The target is a DUF4262 domain-containing protein from Georgenia.

Target sequence: MCWKCDGWSDEDIRKWFLDTIQAVGWAVCGVERGPNSPPFSYTVGLTRFHDHPELVMSGLDGPDAQPLLDELATHVREGHRYRAGDVITSFSSHRYQVLRVNNPRRLAMAQEIYGLRGARQVNGLQVVWSNHAGQWPWDPGWAEGRRTQELFGRPFPAAA

Starting binder sequence: MRYFFLTSFELLFESLLKKLSEENRKEFKEKLSEFIDFLRENKKASPDDVKAFTEKVFKELGFSDDAKALFRAFIYVLAFKRR

Here is the predicted structure of the unmutated complex.
Amino acid sequence: MCWKCDGWSDEDIRKWFLDTIQAVGWAVCGVERGPNSPPFSYTVGLTRFHDHPELVMSGLDGPDAQPLLDELATHVREGHRYRAGDVITSFSSHRYQVLRVNNPRRLAMAQEIYGLRGARQVNGLQVVWSNHAGQWPWDPGWAEGRRTQELFGRPFPAAA
Amino acid sequence: MRYFFLTSFELLFESLLKKLSEENRKEFKEKLSEFIDFLRENKKASPDDVKAFTEKVFKELGFSDDAKALFRAFIYVLAFKRR
Repeated sequence: MCWKCDGWSDEDIRKWFLDTIQAVGWAVCGVERGPNSPPFSYTVGLTRFHDHPELVMSGLDGPDAQPLLDELATHVREGHRYRAGDVITSFSSHRYQVLRVNNPRRLAMAQEIYGLRGARQVNGLQVVWSNHAGQWPWDPGWAEGRRTQELFGRPFPAAA
Repeated sequence: MRYFFLTSFELLFESLLKKLSEENRKEFKEKLSEFIDFLRENKKASPDDVKAFTEKVFKELGFSDDAKALFRAFIYVLAFKRR
């Protein structure tokens, strides 16, 4: 999706993003895959409107992550509170596990809008997805083609 | 810059309908129909044309600030996807 190719300015796009956050309660920011970094996407707005950490997914292109993040954010808007250690199995064929984001400065857009300049403490929760074999990225046999899922926090021990 | 912004057309539409009274929903549907016709007749409509349409609707209708933000976000995405 190339807004600038169609003549939209950076200011127009930013205004659209801010309008969406104000009106819906969040919007999704995607970070493209880099040479040495997998893609990741996160919500911007849950801090302000729901007093909830932003939700993060890694290892999926933005269009694949966005509907998942929107569904989870909708549950937050409806009153659900996600916490580190949660396991989610009910909305998708994949299992999901929630980790605390150790370095919330990675959520640069949320920090810019609500963090230091907005005087709010911005925190994050990563929603980690299992592969088709039901394995987590920290499992010894983890594989999912060429996809790499970056962990933004420490996983919980399975034996606990 | 390696970031981009994502949207759900359905989420914007649903959120907008929830913010509108029944009378404003009728007016919104009317303006949406006008906008769709405008896009069909003006396939080369620019972002400035889309902005002008949006501001005209705001001058004519008494939407709340939240409804205006939703309408603008929805219309911009509709125009973008229809090209």

All structures and outcomes here come from computation, so they describe predicted binding and not measured affinity.

## Mutant 1: L6P/F80G

In the starting design, which is the first baseline, binder L6 lies in a strand. It shares a backbone hydrogen bond with target V28 and touches V28, G62 and Q66. Binder F80, in helix 4, rests against target M1, C2 and W3.

Predicted binding is weaker, and the baseline stays. The mutant cannot be placed reliably on the target. Proline lacks the amide hydrogen used in strand pairing, and glycine removes a hydrophobic side chain while loosening a helix, so either change could be responsible.

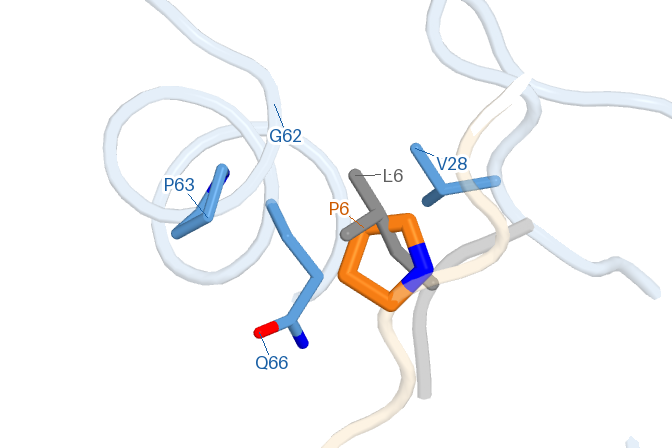
L6P beside target V28, G62, P63 and Q66, with the old side chain gray, the new one orange and target residues blue. In every panel, a dashed line is a polar contact in that particular model; a bond that most other predictions lack is treated as absent in the text.

## Mutant 2: Y3I

Binder Y3, in the same strand, lies against target C29, V31 and M109. The change brings a predicted gain, and Y3I enters the baseline.

I3 only grazes target C29 and G30, so extra contact does not explain the result. The branched isoleucine favors strand geometry and may fit more easily than the large tyrosine ring.

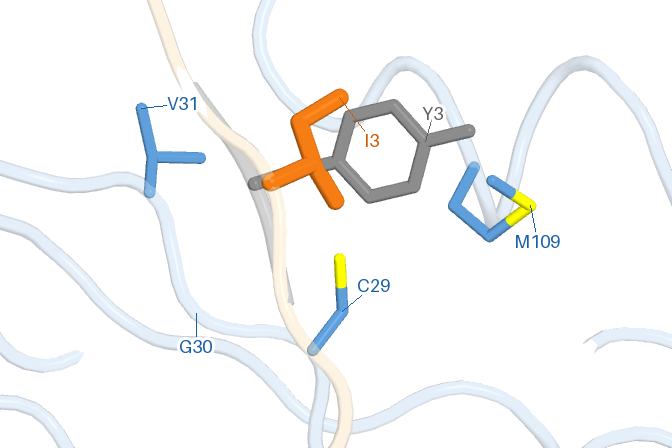
Y3I with target C29, G30, V31 and M109.

## Mutant 3: L70A

Binder L70, in helix 4, presses against target A23. With alanine here, predicted binding is much stronger, and the change is carried forward.

A70 hardly reaches A23, and the new contacts appear in binder helix 1. There L12 meets target T20 and V24, and S15 hydrogen-bonds to the backbone of target A23. The leucine probably acts as a wedge, and removing its bulk lets the binder settle against the target helix.

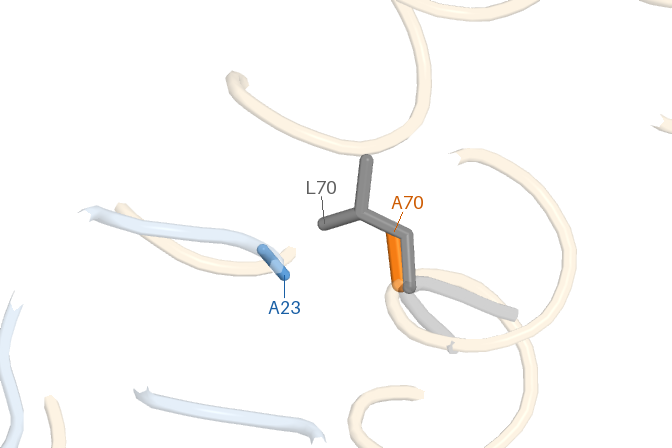
L70A next to target A23.

## Mutant 4: L11R

Binder L11, in helix 1, contacts target V24, W26 and D70. The mutant scores below the baseline and is dropped.

R11 keeps these neighbors, adding a salt bridge to target D70 and a hydrogen bond to T74, but it also comes near the positive target R77. Repulsion, together with the cost of placing a charge beside V24 and W26, may outweigh the new bonds.

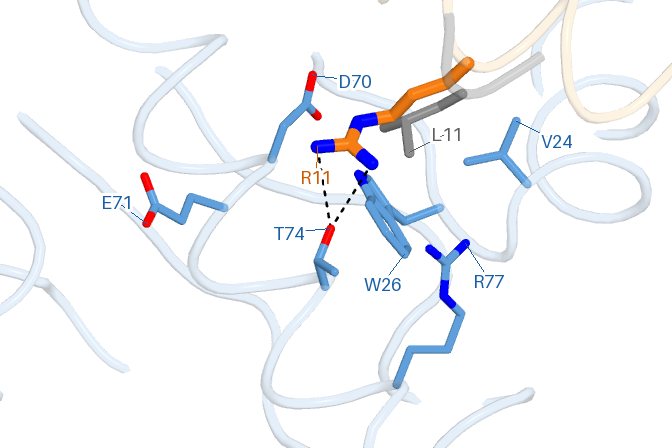
L11R among target V24, W26, D70, T74 and R77.

## Mutant 5: R2H

Binder R2, in the loop before the strand, lies against target E32 and shares a backbone hydrogen bond with it. Predicted binding is essentially unchanged, so R2 stays.

H2 instead touches target V31 and Y42, hydrogen-bonding to the latter. Elsewhere, binder L12 loses target T20, and binder K19 loses a hydrogen bond to target A23. The new contacts may roughly compensate for the old.

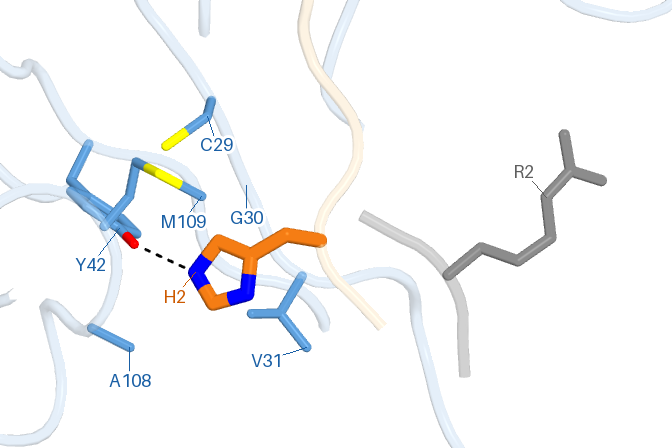
R2H near target V31 and Y42, with the old binder overlaid on the new pose.

## Mutant 6: S46T

Binder S46, in the loop before helix 3, has no lasting contact with the target. The mutant scores level with the baseline and is not kept.

T46 also stays clear of the target, as might be expected for so small a change. A few contacts with target D19, T20 and A23 disappear elsewhere, without an evident cost.

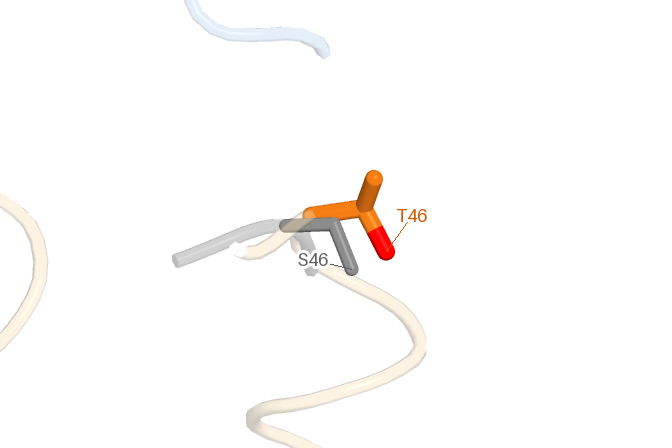
S46T, with no target residue close enough to be drawn.

## Mutant 7: A70S

Binder A70 makes only marginal contact with target A23. Serine gives neither a predicted gain nor a loss, and alanine remains.

S70 brushes A23 just as lightly. Since both small residues serve where leucine fares much worse, size appears to matter more here than polarity.

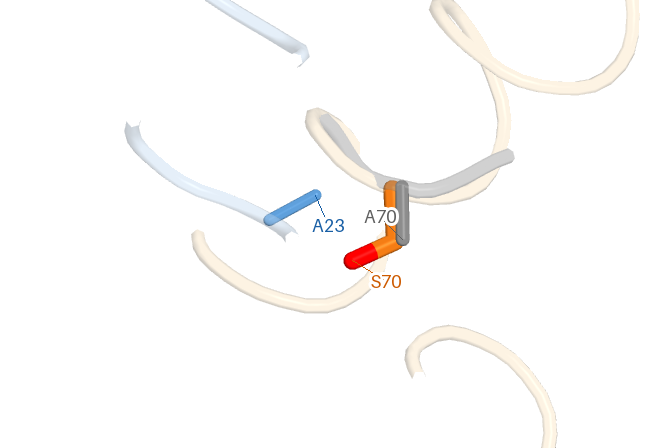
A70S next to target A23.

## Mutant 8: R72Y

Binder R72, in helix 4, forms a salt bridge with target D19 and runs alongside the like-charged target K15. The result is a large predicted loss, and R72 is retained.

Y72 touches only K15. The salt bridge is gone, as are the one between binder K51 and target D12 and the contact of binder V50 with target W8. The pairing with D19 seems worth more than relief from K15, and may also help seat neighboring helix 3.

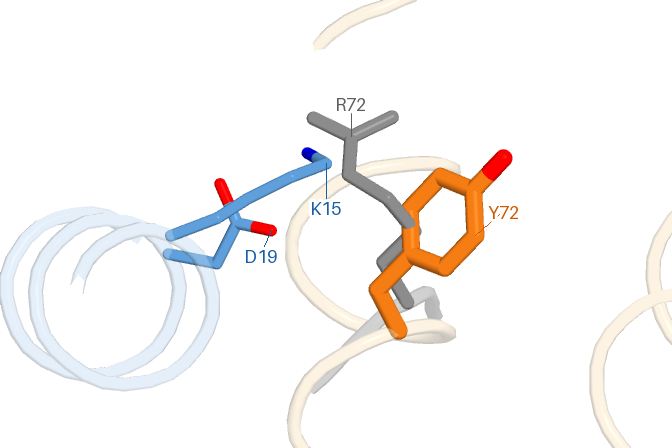
R72Y with target K15 and D19.

## Mutant 9: L12F

Binder L12, in helix 1, sits against target T20 and V24. The mutant scores far below the baseline and is set aside.

F12 reaches the same residues, but other contacts are lost: binder M1 with target V31, binder T7 with target T20, and binder R72's packing against target D19. The rigid ring is probably too bulky for this spot and displaces its surroundings.

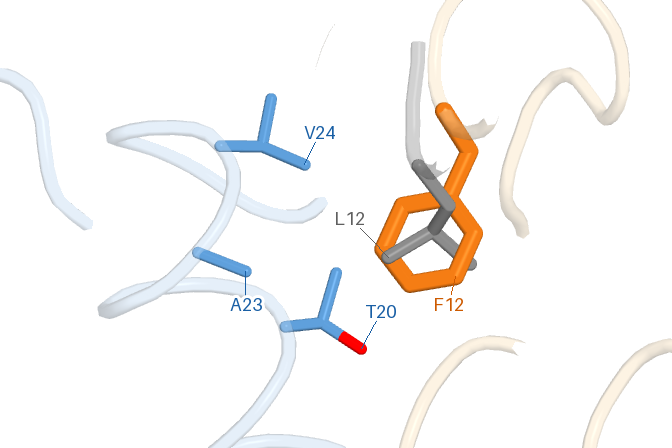
L12F against target T20, A23 and V24.

## Mutant 10: K19T

Binder K19, in helix 1, donates a hydrogen bond to the backbone of target A23. Predicted binding holds about steady, and the baseline is unaltered.

The shorter T19 makes no persistent target contact. The lysine's bond evidently adds little, perhaps because water is an equally good partner for its charged tip.

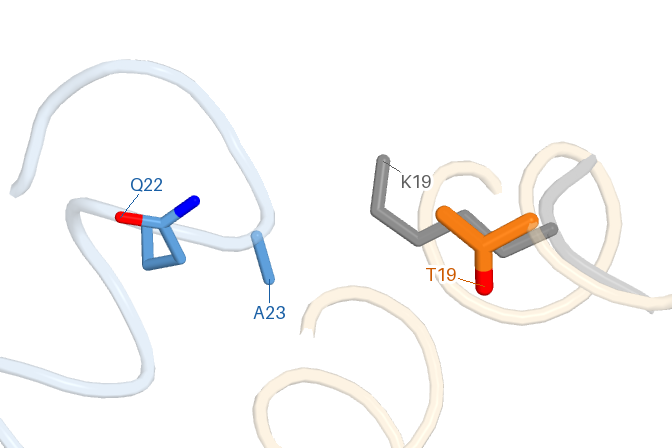
K19T near target Q22 and A23.

## Mutant 11: M1N/Y76M

Binder M1 touches target V31, while binder Y76, in helix 4, lies against target W3, W8 and W16. Predicted binding is stronger, and both changes join the baseline.

N1 keeps V31 and adds a hydrogen bond to target S37. M76 meets the same tryptophans, and its flexible side chain may fit among their rings better than tyrosine does. Neither change is tested alone, so the gain belongs to the pair.

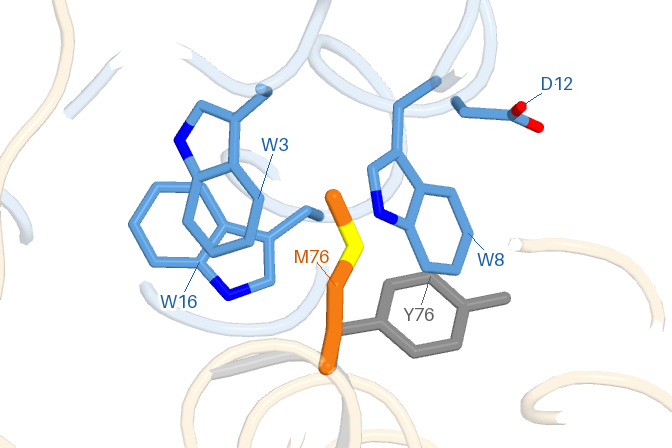
Y76M among target W3, W8, D12 and W16.

## Mutant 12: S15A

Binder S15, in helix 1, hydrogen-bonds to the backbone of target A23. The mutant scores about the same as the baseline, which keeps serine.

A15 cannot make that bond but nestles against target A23 and V24. A small nonpolar contact seems to be a fair exchange for the polar one.

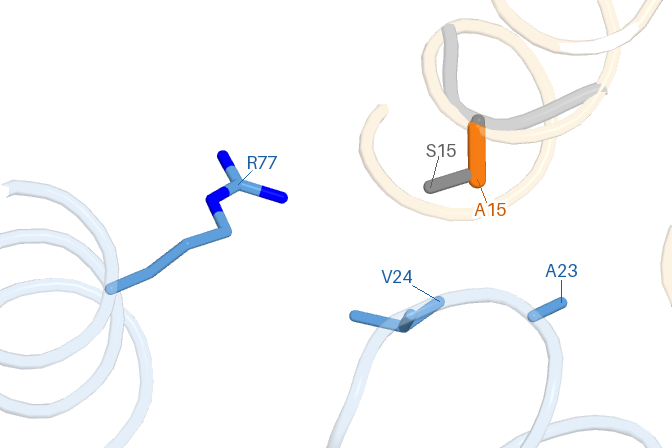
S15A with target A23, V24 and R77.

## Mutant 13: T7A/L11R

Binder T7, just after the strand, touches target W16 and T20 and has a backbone hydrogen bond to Q66. Binder L11 contacts target V24, W26 and D70. Together the changes give a predicted loss, and neither is kept.

A7 retains only W16. R11 again pairs with D70 close to target R77, and this time loses W26. Because L11R is unfavorable alone on an earlier baseline, it could account for the loss, leaving the effect of T7A uncertain.

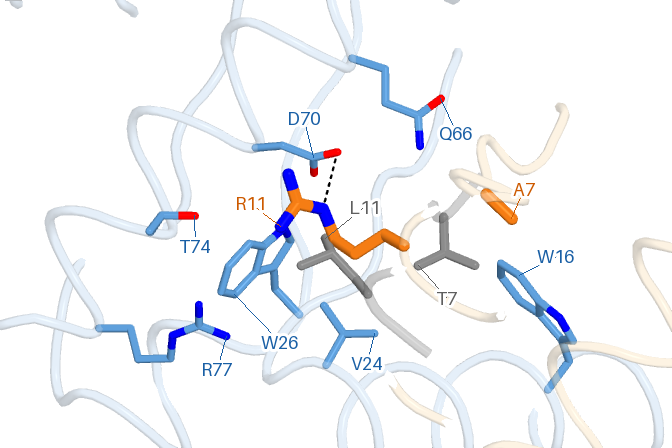
T7A/L11R with target W16, V24, W26, Q66, D70 and R77.

## Mutant 14: V77L

Binder V77, in helix 4, contacts target W3 and W16. Predicted binding shows no clear change, so valine stays.

L77 meets the same rings. The site appears to have room for a slightly larger aliphatic residue without rewarding it.

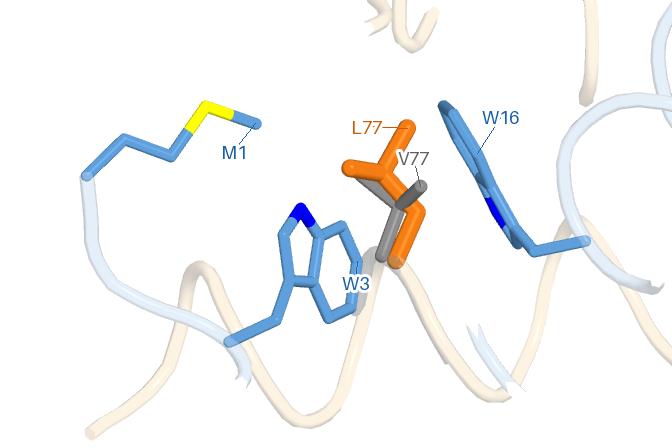
V77L beside target M1, W3 and W16.

## Mutant 15: P47H

Binder P47, at the start of helix 3, rests against target D6, G7 and W8. Predicted binding is weaker, and the change is discarded.

H47 keeps G7 and W8 and forms a backbone hydrogen bond with D6, but binder A69, V77 and F80 lose contacts with target Q22, W3 and C2, respectively. Proline suits the first turn of a helix, and its compact ring may fit this target loop without disturbing helix 4.

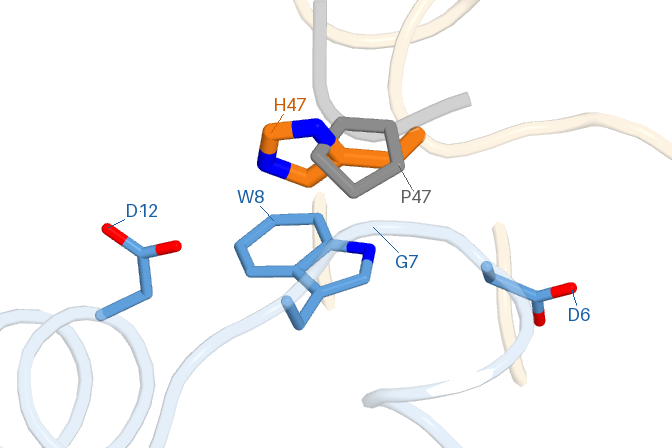
P47H against target D6, G7 and W8.

## Mutant 16: A69H

Binder A69, in helix 4, touches target D19 and Q22. The mutant scores on a par with the baseline and is not adopted.

H69 hydrogen-bonds to D19 and still touches Q22, while binder D66 loses its hydrogen bond to Q22. The two effects may cancel.

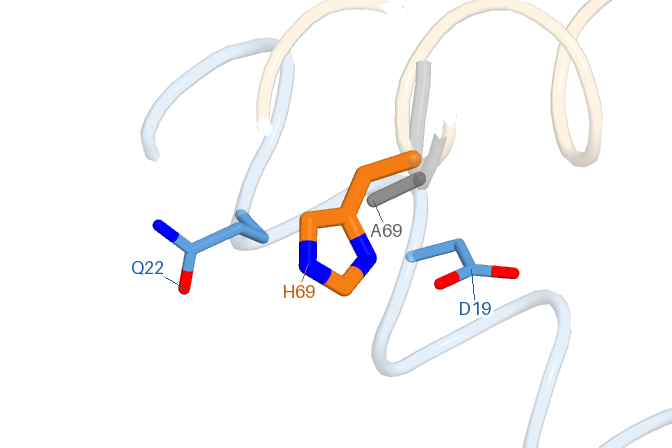
A69H with target D19 and Q22.

## Mutant 17: F80L

Binder F80 covers target M1, C2, W3 and D6. Leucine leaves predicted binding much as it is, and F80 remains.

L80 keeps only M1 and W3. Hydrophobic contact with these may be enough, with no need for an aromatic ring.

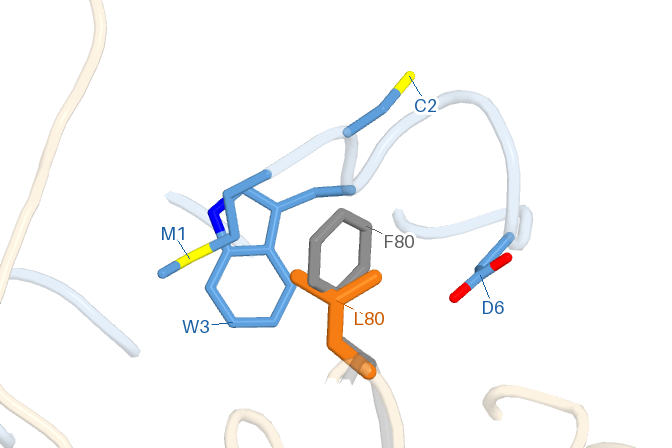
F80L near target M1, C2, W3 and D6.

## What the predictions favor

The best design carries M1N/Y3I/L70A/Y76M. Its interface is modelled with confidence, and its predicted binding is much stronger than that of the starting design.

Final binder sequence: NRIFFLTSFELLFESLLKKLSEENRKEFKEKLSEFIDFLRENKKASPDDVKAFTEKVFKELGFSDDAKAAFRAFIMVLAFKRR

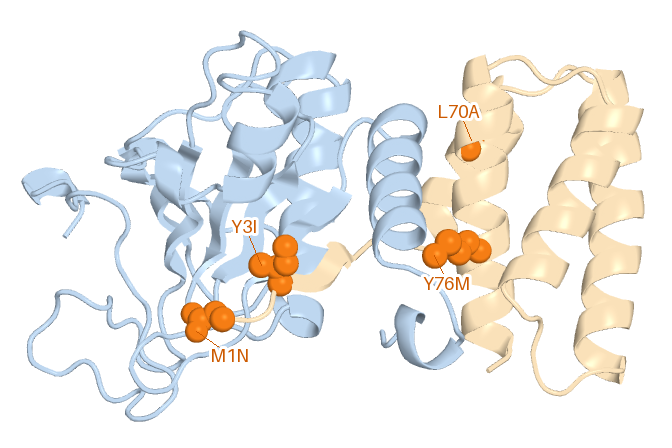
The whole final complex, with the target pale blue, the binder pale orange and the side chains that differ from the start as orange spheres.

The modelled interface rests on backbone pairing of binder R2, F4 and L6 with target E32, G30 and V28, while binder F5 fills a hydrophobic patch around target W16 and F17. The predictions favor isoleucine over tyrosine at binder position 3. Proline in this strand is a likely hazard, although it is tested only alongside another change.

Around target T20, A23 and V24, the predictions favor modest bulk: alanine or serine at binder position 70, and leucine at 12. Larger residues at these positions score far lower. At binder position 11, leucine is preferred to arginine, despite the salt bridge arginine offers.

Target W3, W8 and W16 are met by nonpolar binder residues. Proline is favored over histidine at 47, and methionine at 76 is favored in combination with asparagine at 1. Valine or leucine serves at 77, and phenylalanine or leucine at 80. Binder R72 is best kept paired with target D19, whereas binder positions 2, 15, 19, 46 and 69 tolerate the changes tried. Overall, the predictions favor a close fit, and an added hydrogen bond is no guarantee of a gain.